Nanobody design against an Erysipelotrichaceae DUF4279 domain-containing protein

Target, the DUF4279 domain-containing protein: MEDSGICSLIIKGENLNFKKIEKVIGIESTQKFEKGKIVSKVIGKIEFDLIRFDIKVDKGESPNNALNKLADTLLESKDFLKKNKDVYDIYLNCYIQSDYAQVNYVISSEVIKKISLLDLNLKISLLSWGGAELD

Starting nanobody binder (both chains numbered sequentially): QVQLVESGGGLVQSGDSLRLSCTASGRTFNFILTGWYRQAPGKRRELVADIFGETGTDYADSVKGRFTISRDNTKDTVYLQMNSLKPEDTAVYYCNALDALNDRAYWGKGTQVTVSS

The two are predicted to dock like this:
């Protein structure tokens, strides 16, 4: 078992209608956060509404499969996403964590094409703690 | 800023049980992905178990059936219940969590688990 992660659609903004977004996307969100909720005594309140839709990248599986599934779901909602991206911050996120120092993944041309049709940025986040295998 | 804190480690004998806890210091927040990792001397840090959201659990083959990861949202705590411990489970156990608000991951400092024969 090596790598795991999450691929996500993230929508951030003010006065998000969570129920409407879930209806348009066609699936239940993974988590929702309302502006003004207290996060901690130090950080204070959440400064925005946030809704996220997540697909886990199981260990040993490719993030490409999760991105593909997410993109397929979202293509049916592309007009909603395109219409709202100037009002809300909407992006795809691909988070991968690994015990290897070098992490190699392929994002297929087909998945890239689907993401391009959605006109969304893809944020890639990697957390690697590799290097221990040499010792 | 955010610090994960592990607790519950110790020295036990083969066959014993331990429960590890992971909390975030001084705050409440929802984790979208929380995991337990372990590292024995001279070995790679390996994933032991993770929990996606509240109920999506997955386990390393070496611990399936013996370890259980769970989450208590009322205490903002993730647990690792370790049953039927073996000497090969000896390691420093670390928790890791992905913050759903900012997509940043954090590590704890680890807790030692030692299983004697």
């Amino acid at each position: 078992m090596e790598d795991s992660g999450i691929c996500s659609l993230i929508i951030k903004g003010e006065n998000l209608n969570f129920k409407k977004i879930e209806k348009v996307i066609g699936i239940e969100s993974t988590q929702k956060f309302e502006k003004g909720k207290i996060v901690s005594k130090v950080i204070g309140k959440i400064e925005f509404d946030l809704i996220r839709f997540d697909i886990k990248v199981d260990k040993g599986e490719s993030p490409n499969n999760a991105l593909n599934k997410l993109a397929d779901t979202l293509l049916e909602s592309k007009d909603f996403l395109k219409k709202n991206k100037d009002v809300y911050d909407i992006y795809l996120n691909c988070y991968i964590q690994s015990d290897y120092a070098q992490v190699n993944y392929v994002i297929s041309s087909e998945v890239i094409k689907k993401i391009s049709l959605l006109d969304l940025n893809l944020k890639i986040s990697l957390l690697s703690w590799g290097g221990a295998e040499l010792d | 800023q955010v610090q994960l804190v592990e607790s519950g480690g110790g020295l036990v004998q083969s066959g014993d049980s331990l429960r590890l806890s992971c909390t975030a210091s001084g705050r409440t927040f929802n984790f979208i992905l929380t995991g337990w990792y372990r590292q024995a001397p001279g070995k790679r840090r390996e994933l032991v178990a993770d929990i996606f959201g509240e109920t999506g659990t997955d386990y390393a083959d070496s611990v399936k059936g013996r370890f259980t990861i769970s989450r208590d949202n009322t205490k903002d705590t993730v647990y690792l219940q370790m049953n039927s411990l073996k000497p090969e489970d000896t390691a420093v156990y670390y928790c890791n969590a992905l913050d759903a608000l900012n997509d940043r991951a954090y590590w704890g400092k680890g807790t030692q688990v030692t299983v004697s024969s």

All structures and binding outcomes here were computed by prediction, not measured.

1. G to N at position 26 and L to T at position 33, both in CDR1, gave a mutant predicted to bind about as well as the start. N26 made a backbone hydrogen bond to target S40, and T33 lay against target I6 as leucine had. Binder Y37 and R45 lost contacts with target W129, possibly offsetting the new bond. The start remained the working design.

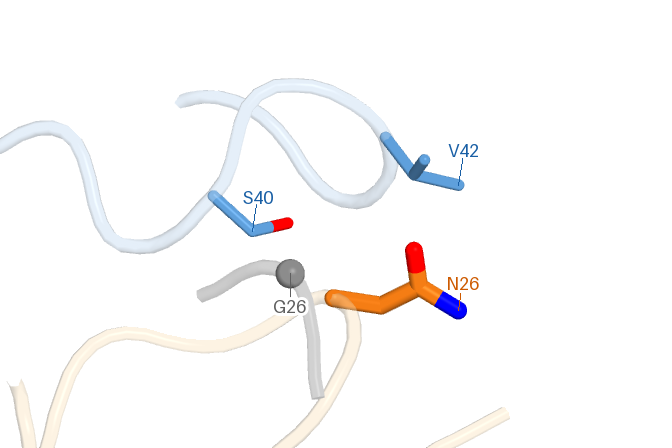
G to N at position 26, with the old residue in gray, the new one in orange and target S40 and V42 in blue. Only one of the repeated predictions is pictured each time, with dashes for its possible hydrogen bonds; the text counts only contacts that most of the models share.

2. A to G at position 100, in CDR3, produced tighter predicted binding and was kept. Glycine gave up alanine's contact with target F33 but preserved the backbone hydrogen bond to target R52. Binder N30 and N96 gained hydrogen bonds to target Q31 and Q97, while binder T28 lost its bonds to target V39. Removing the methyl group may have let the loops settle closer to the target's strands.

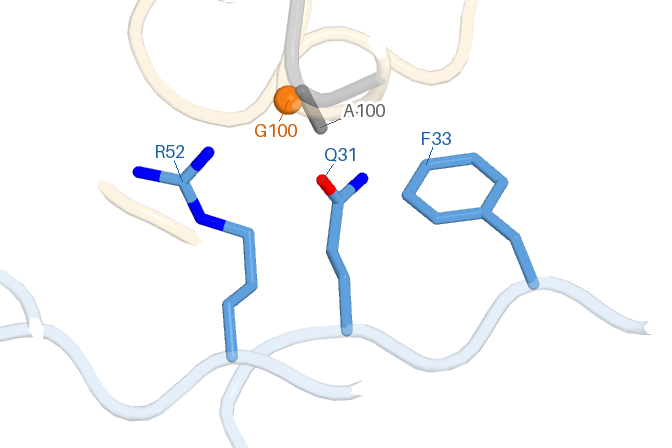
A to G at position 100, with target Q31, F33 and R52.

3. With G to Y at position 56 (CDR2) and A to P at position 105 (CDR3) installed, the nanobody was modelled as a superior binder. G56 had no steady partner, whereas tyrosine rested on target K56 and D58 and hydrogen-bonded to the latter. Proline packed against target L127, which alanine had only grazed, and may also have stiffened CDR3. Either replacement could have supplied the gain, and both entered the working design.

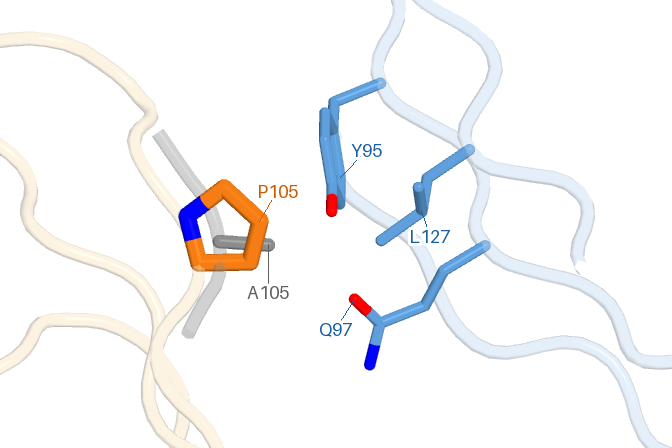
A to P at position 105, with target Y95, Q97 and L127.

4. For I to V at position 32 (CDR1) with E to T at position 54 (CDR2), the computed effect on binding was essentially null. Isoleucine had touched target I6, T30, Q31, R52 and D54. The shorter valine reached only I6 and Q31, suggesting that the extra reach was dispensable. Binder position 54 had no lasting contact in either form. Neither replacement was kept.

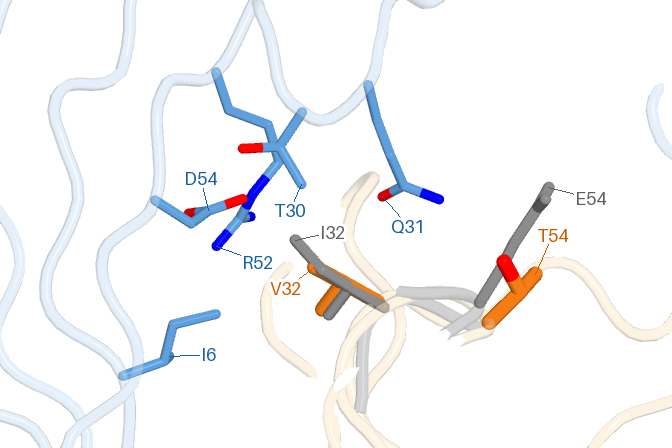
I to V at position 32 and E to T at position 54, with target I6, T30, Q31, R52 and D54.

5. Versus the working design, the mutant with D to W at position 99 (CDR3) was predicted to bind worse and was dropped. Aspartate had merely brushed target I43, while tryptophan covered target F33, V39 and I43. However, binder I32, R45 and F52 lost contacts with target D54, L134 and T30, respectively. The large ring may have reached that hydrophobic patch at the expense of the fit elsewhere.

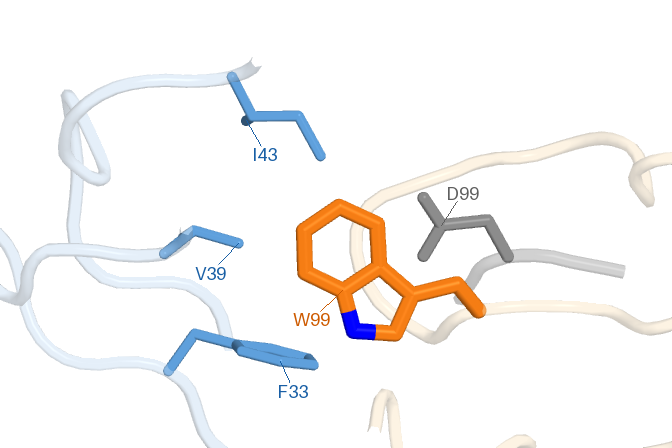
D to W at position 99, with target F33, V39 and I43.

6. L to I at position 98, in CDR3, left predicted binding about unaltered. Isoleucine stayed against target Y95 but lost target I6, which binder L33 picked up. Either isomer apparently offered enough hydrophobic surface for the tyrosine ring. The working design retained leucine.

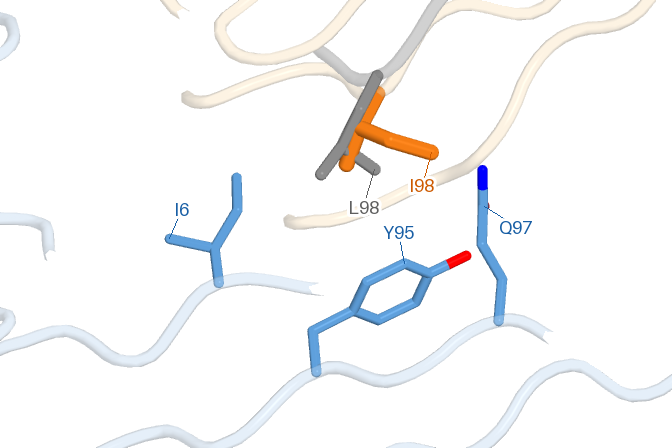
L to I at position 98, with target I6, Y95 and Q97.

7. With D to Y at position 50 and Y to D at position 59 installed in CDR2, the nanobody was predicted to be a far inferior binder. D50 had formed a salt bridge with target K56 and a hydrogen bond to target S4; tyrosine only leaned on K56. Binder Y56 also lost its hydrogen bond to target D58. Position 59 scarcely met target K59 in either form, so losing D50 seemed the likelier cause. Both replacements were discarded.

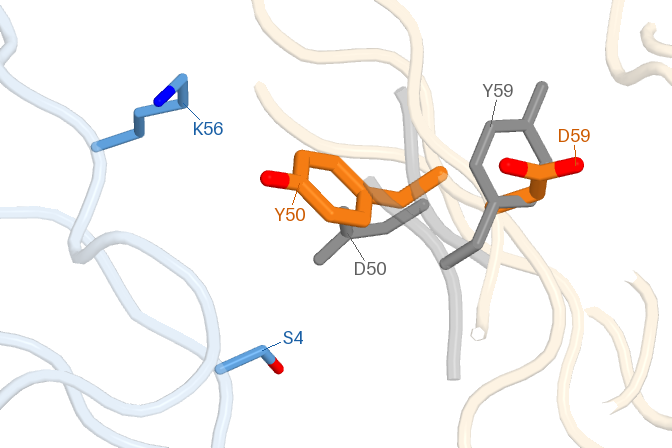
D to Y at position 50 and Y to D at position 59, with target S4 and K56.

8. For I to L at position 32 with D to W at position 50, the computed effect on binding was strongly unfavorable, and neither was kept. Leucine preserved isoleucine's partners. Tryptophan lay against target S4, G5 and K56 without aspartate's hydrogen bond or salt bridge. Together with the previous mutant, this suggested that target K56 needed a compact acidic partner here, although position 50 was never changed alone.

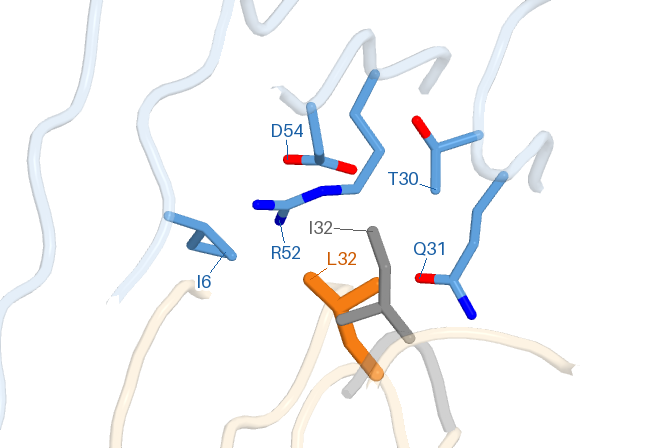
I to L at position 32, with target I6, T30, Q31, R52 and D54.

9. Versus the working design, the CDR3 mutant with L to V at position 101 and P to V at position 105 was expected to bind worse. V101 still met target F33 and I46 but no longer reached F48. V105 kept target L127 and added Y95. Shorter reach into the aromatic patch or the loss of proline's rigidity could have been responsible, and the pair was set aside.

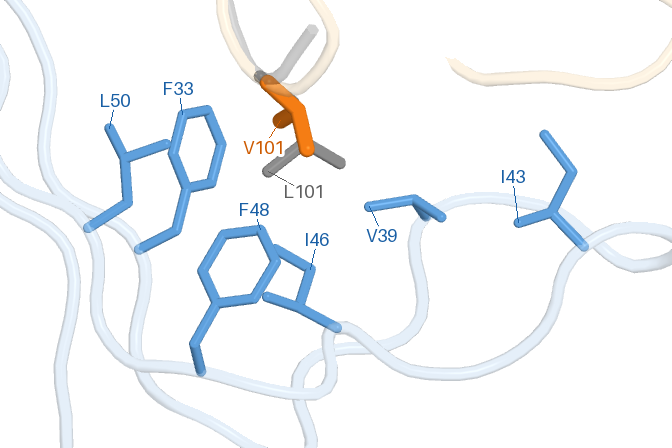
L to V at position 101, with target F33, I46, F48 and their neighbors.

10. D to F at position 58 (CDR2) with L to A at position 98 produced much weaker predicted binding and was not carried forward. Binder D58 had hydrogen-bonded to the backbone of target K59, despite lying near the like-charged target D58; phenylalanine offered only packing against K59. A98 lost target I6 and hardly reached Y95. Both the missing bond and the thinner hydrophobic contact may have mattered.

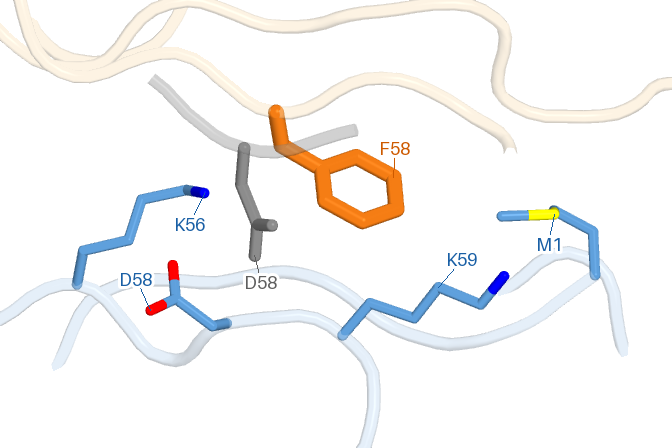
D to F at position 58, with target M1, K56, D58 and K59.

11. With L to F at position 33 and L to I at position 98 installed, the nanobody was modelled as an inferior binder, so the working design stood. L33 had rested on target K56, whereas phenylalanine only skimmed target I6. Binder D50 lost its bond to target S4, and binder Y56 its packing on target K56. I98 again kept target Y95 and had been neutral alone, which pointed to the bulky F33 disturbing its neighbors.

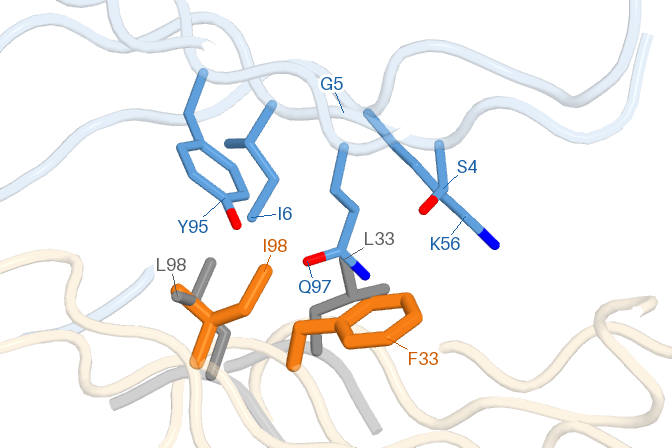
L to I at position 98 and L to F at position 33, with target S4, I6, K56 and Y95.

12. For R to L at position 27 (CDR1) with Y to A at position 106 (CDR3), the predicted effect on binding was unfavorable, and both were dropped. Leucine settled on target S40, in a loop that arginine had only brushed, and alanine lost tyrosine's faint contact with target I43. Binder R45 and F52 came away from target L134 and T30. These small changes did not clearly explain the result.

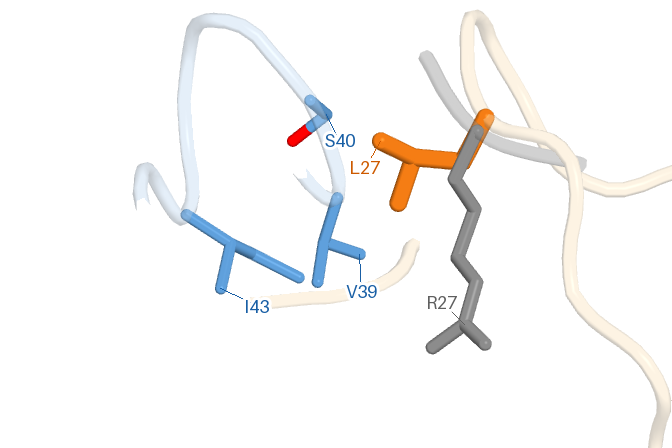
R to L at position 27, with target V39, S40 and I43.

13. Versus the working design, the mutant with I to V at position 32 and F to L at position 52 (CDR2) was predicted to bind better, and both replacements were adopted. Both smaller residues left target I6. V32 kept target Q31 and R52, and L52 kept target T30, D54 and K56. Binder D58 gained a salt bridge with target K56, and binder A60 met target K59. Since V32 had appeared in a neutral mutant, L52 was the likelier contributor, perhaps by letting CDR2 sit closer, but it was not tested alone.

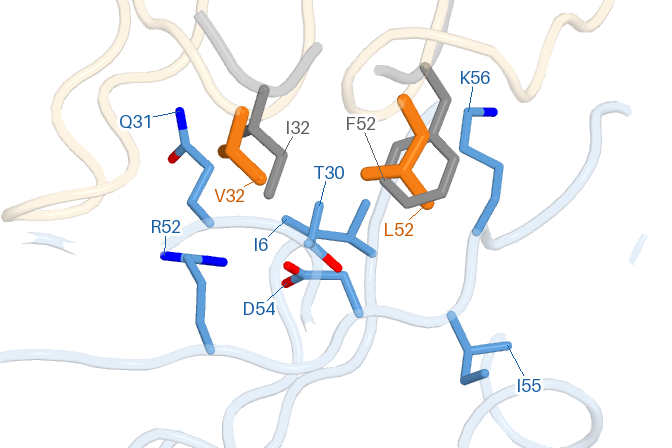
I to V at position 32 and F to L at position 52, with target I6, T30, Q31, R52, D54 and K56.

14. T to G at position 55, in CDR2, produced weaker computed binding and was not kept. Neither residue steadily touched the target, so contacts offered no explanation. Glycine may have loosened the loop carrying binder L52 and Y56.

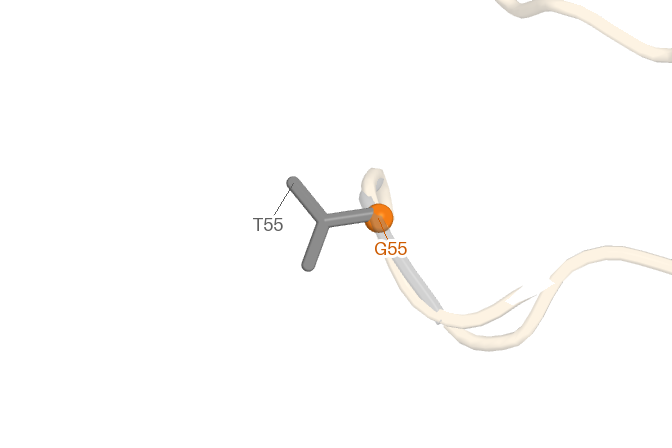
T to G at position 55, with no target residue near enough to draw.

15. With L to F at position 52 and G to N at position 53 installed in CDR2, the nanobody was predicted to be an inferior binder. F52 regained target I6, while N53, like glycine, only grazed target T30. The salt bridge from binder D58 to target K56 disappeared, as did the contact of binder A60 with target K59. This fitted a preference for leucine at position 52, though N53 may have contributed. Neither was kept.

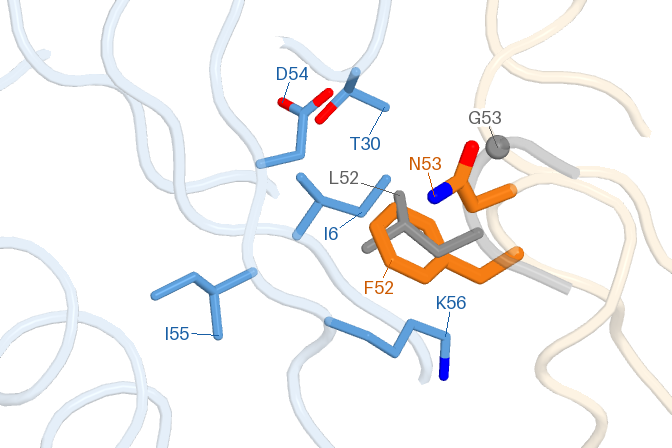
L to F at position 52 and G to N at position 53, with target I6, T30, D54, I55 and K56.

The best design was mutant 13, predicted to bind far better than the start, with a confidently modelled interface. It carried I to V at position 32, F to L at position 52, G to Y at position 56, A to G at position 100 and A to P at position 105.

Final sequence: QVQLVESGGGLVQSGDSLRLSCTASGRTFNFVLTGWYRQAPGKRRELVADILGETYTDYADSVKGRFTISRDNTKDTVYLQMNSLKPEDTAVYYCNALDGLNDRPYWGKGTQVTVSS

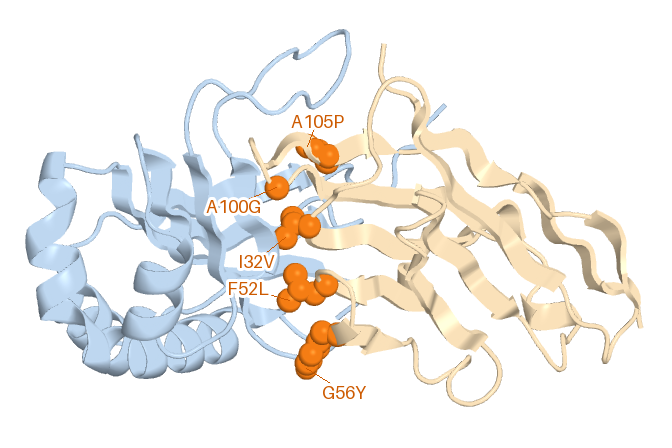
The final complex, with the target in pale blue, the binder in pale orange and side chains differing from the start as orange spheres.

The predictions favored surrounding target K56 with binder aspartates at 50 and 58 for its charge, and with leucines at 33 and 52 and tyrosine at 56 for packing. In CDR3 they favored glycine at 100, a branched aliphatic residue at 98 against target Y95, leucine at 101 against target F33, I46 and F48, and proline at 105 against target L127. Unvaried binder residues also carried the modelled interface: D103 and R44 formed salt bridges with target R52 and D99, Y37 and N96 hydrogen-bonded to target Q97, and Y37 and W107 packed against target W129.

The predictions disfavored tryptophan at binder position 99 and glycine at 55. Less certainly, because the replacements came in pairs, they also disfavored aromatic rings at 33, 50 and 58 and shortened side chains at 98 and 101. Overall, they favored preserving charge pairs and fitting moderate hydrophobic side chains over adding bulk to gain contacts.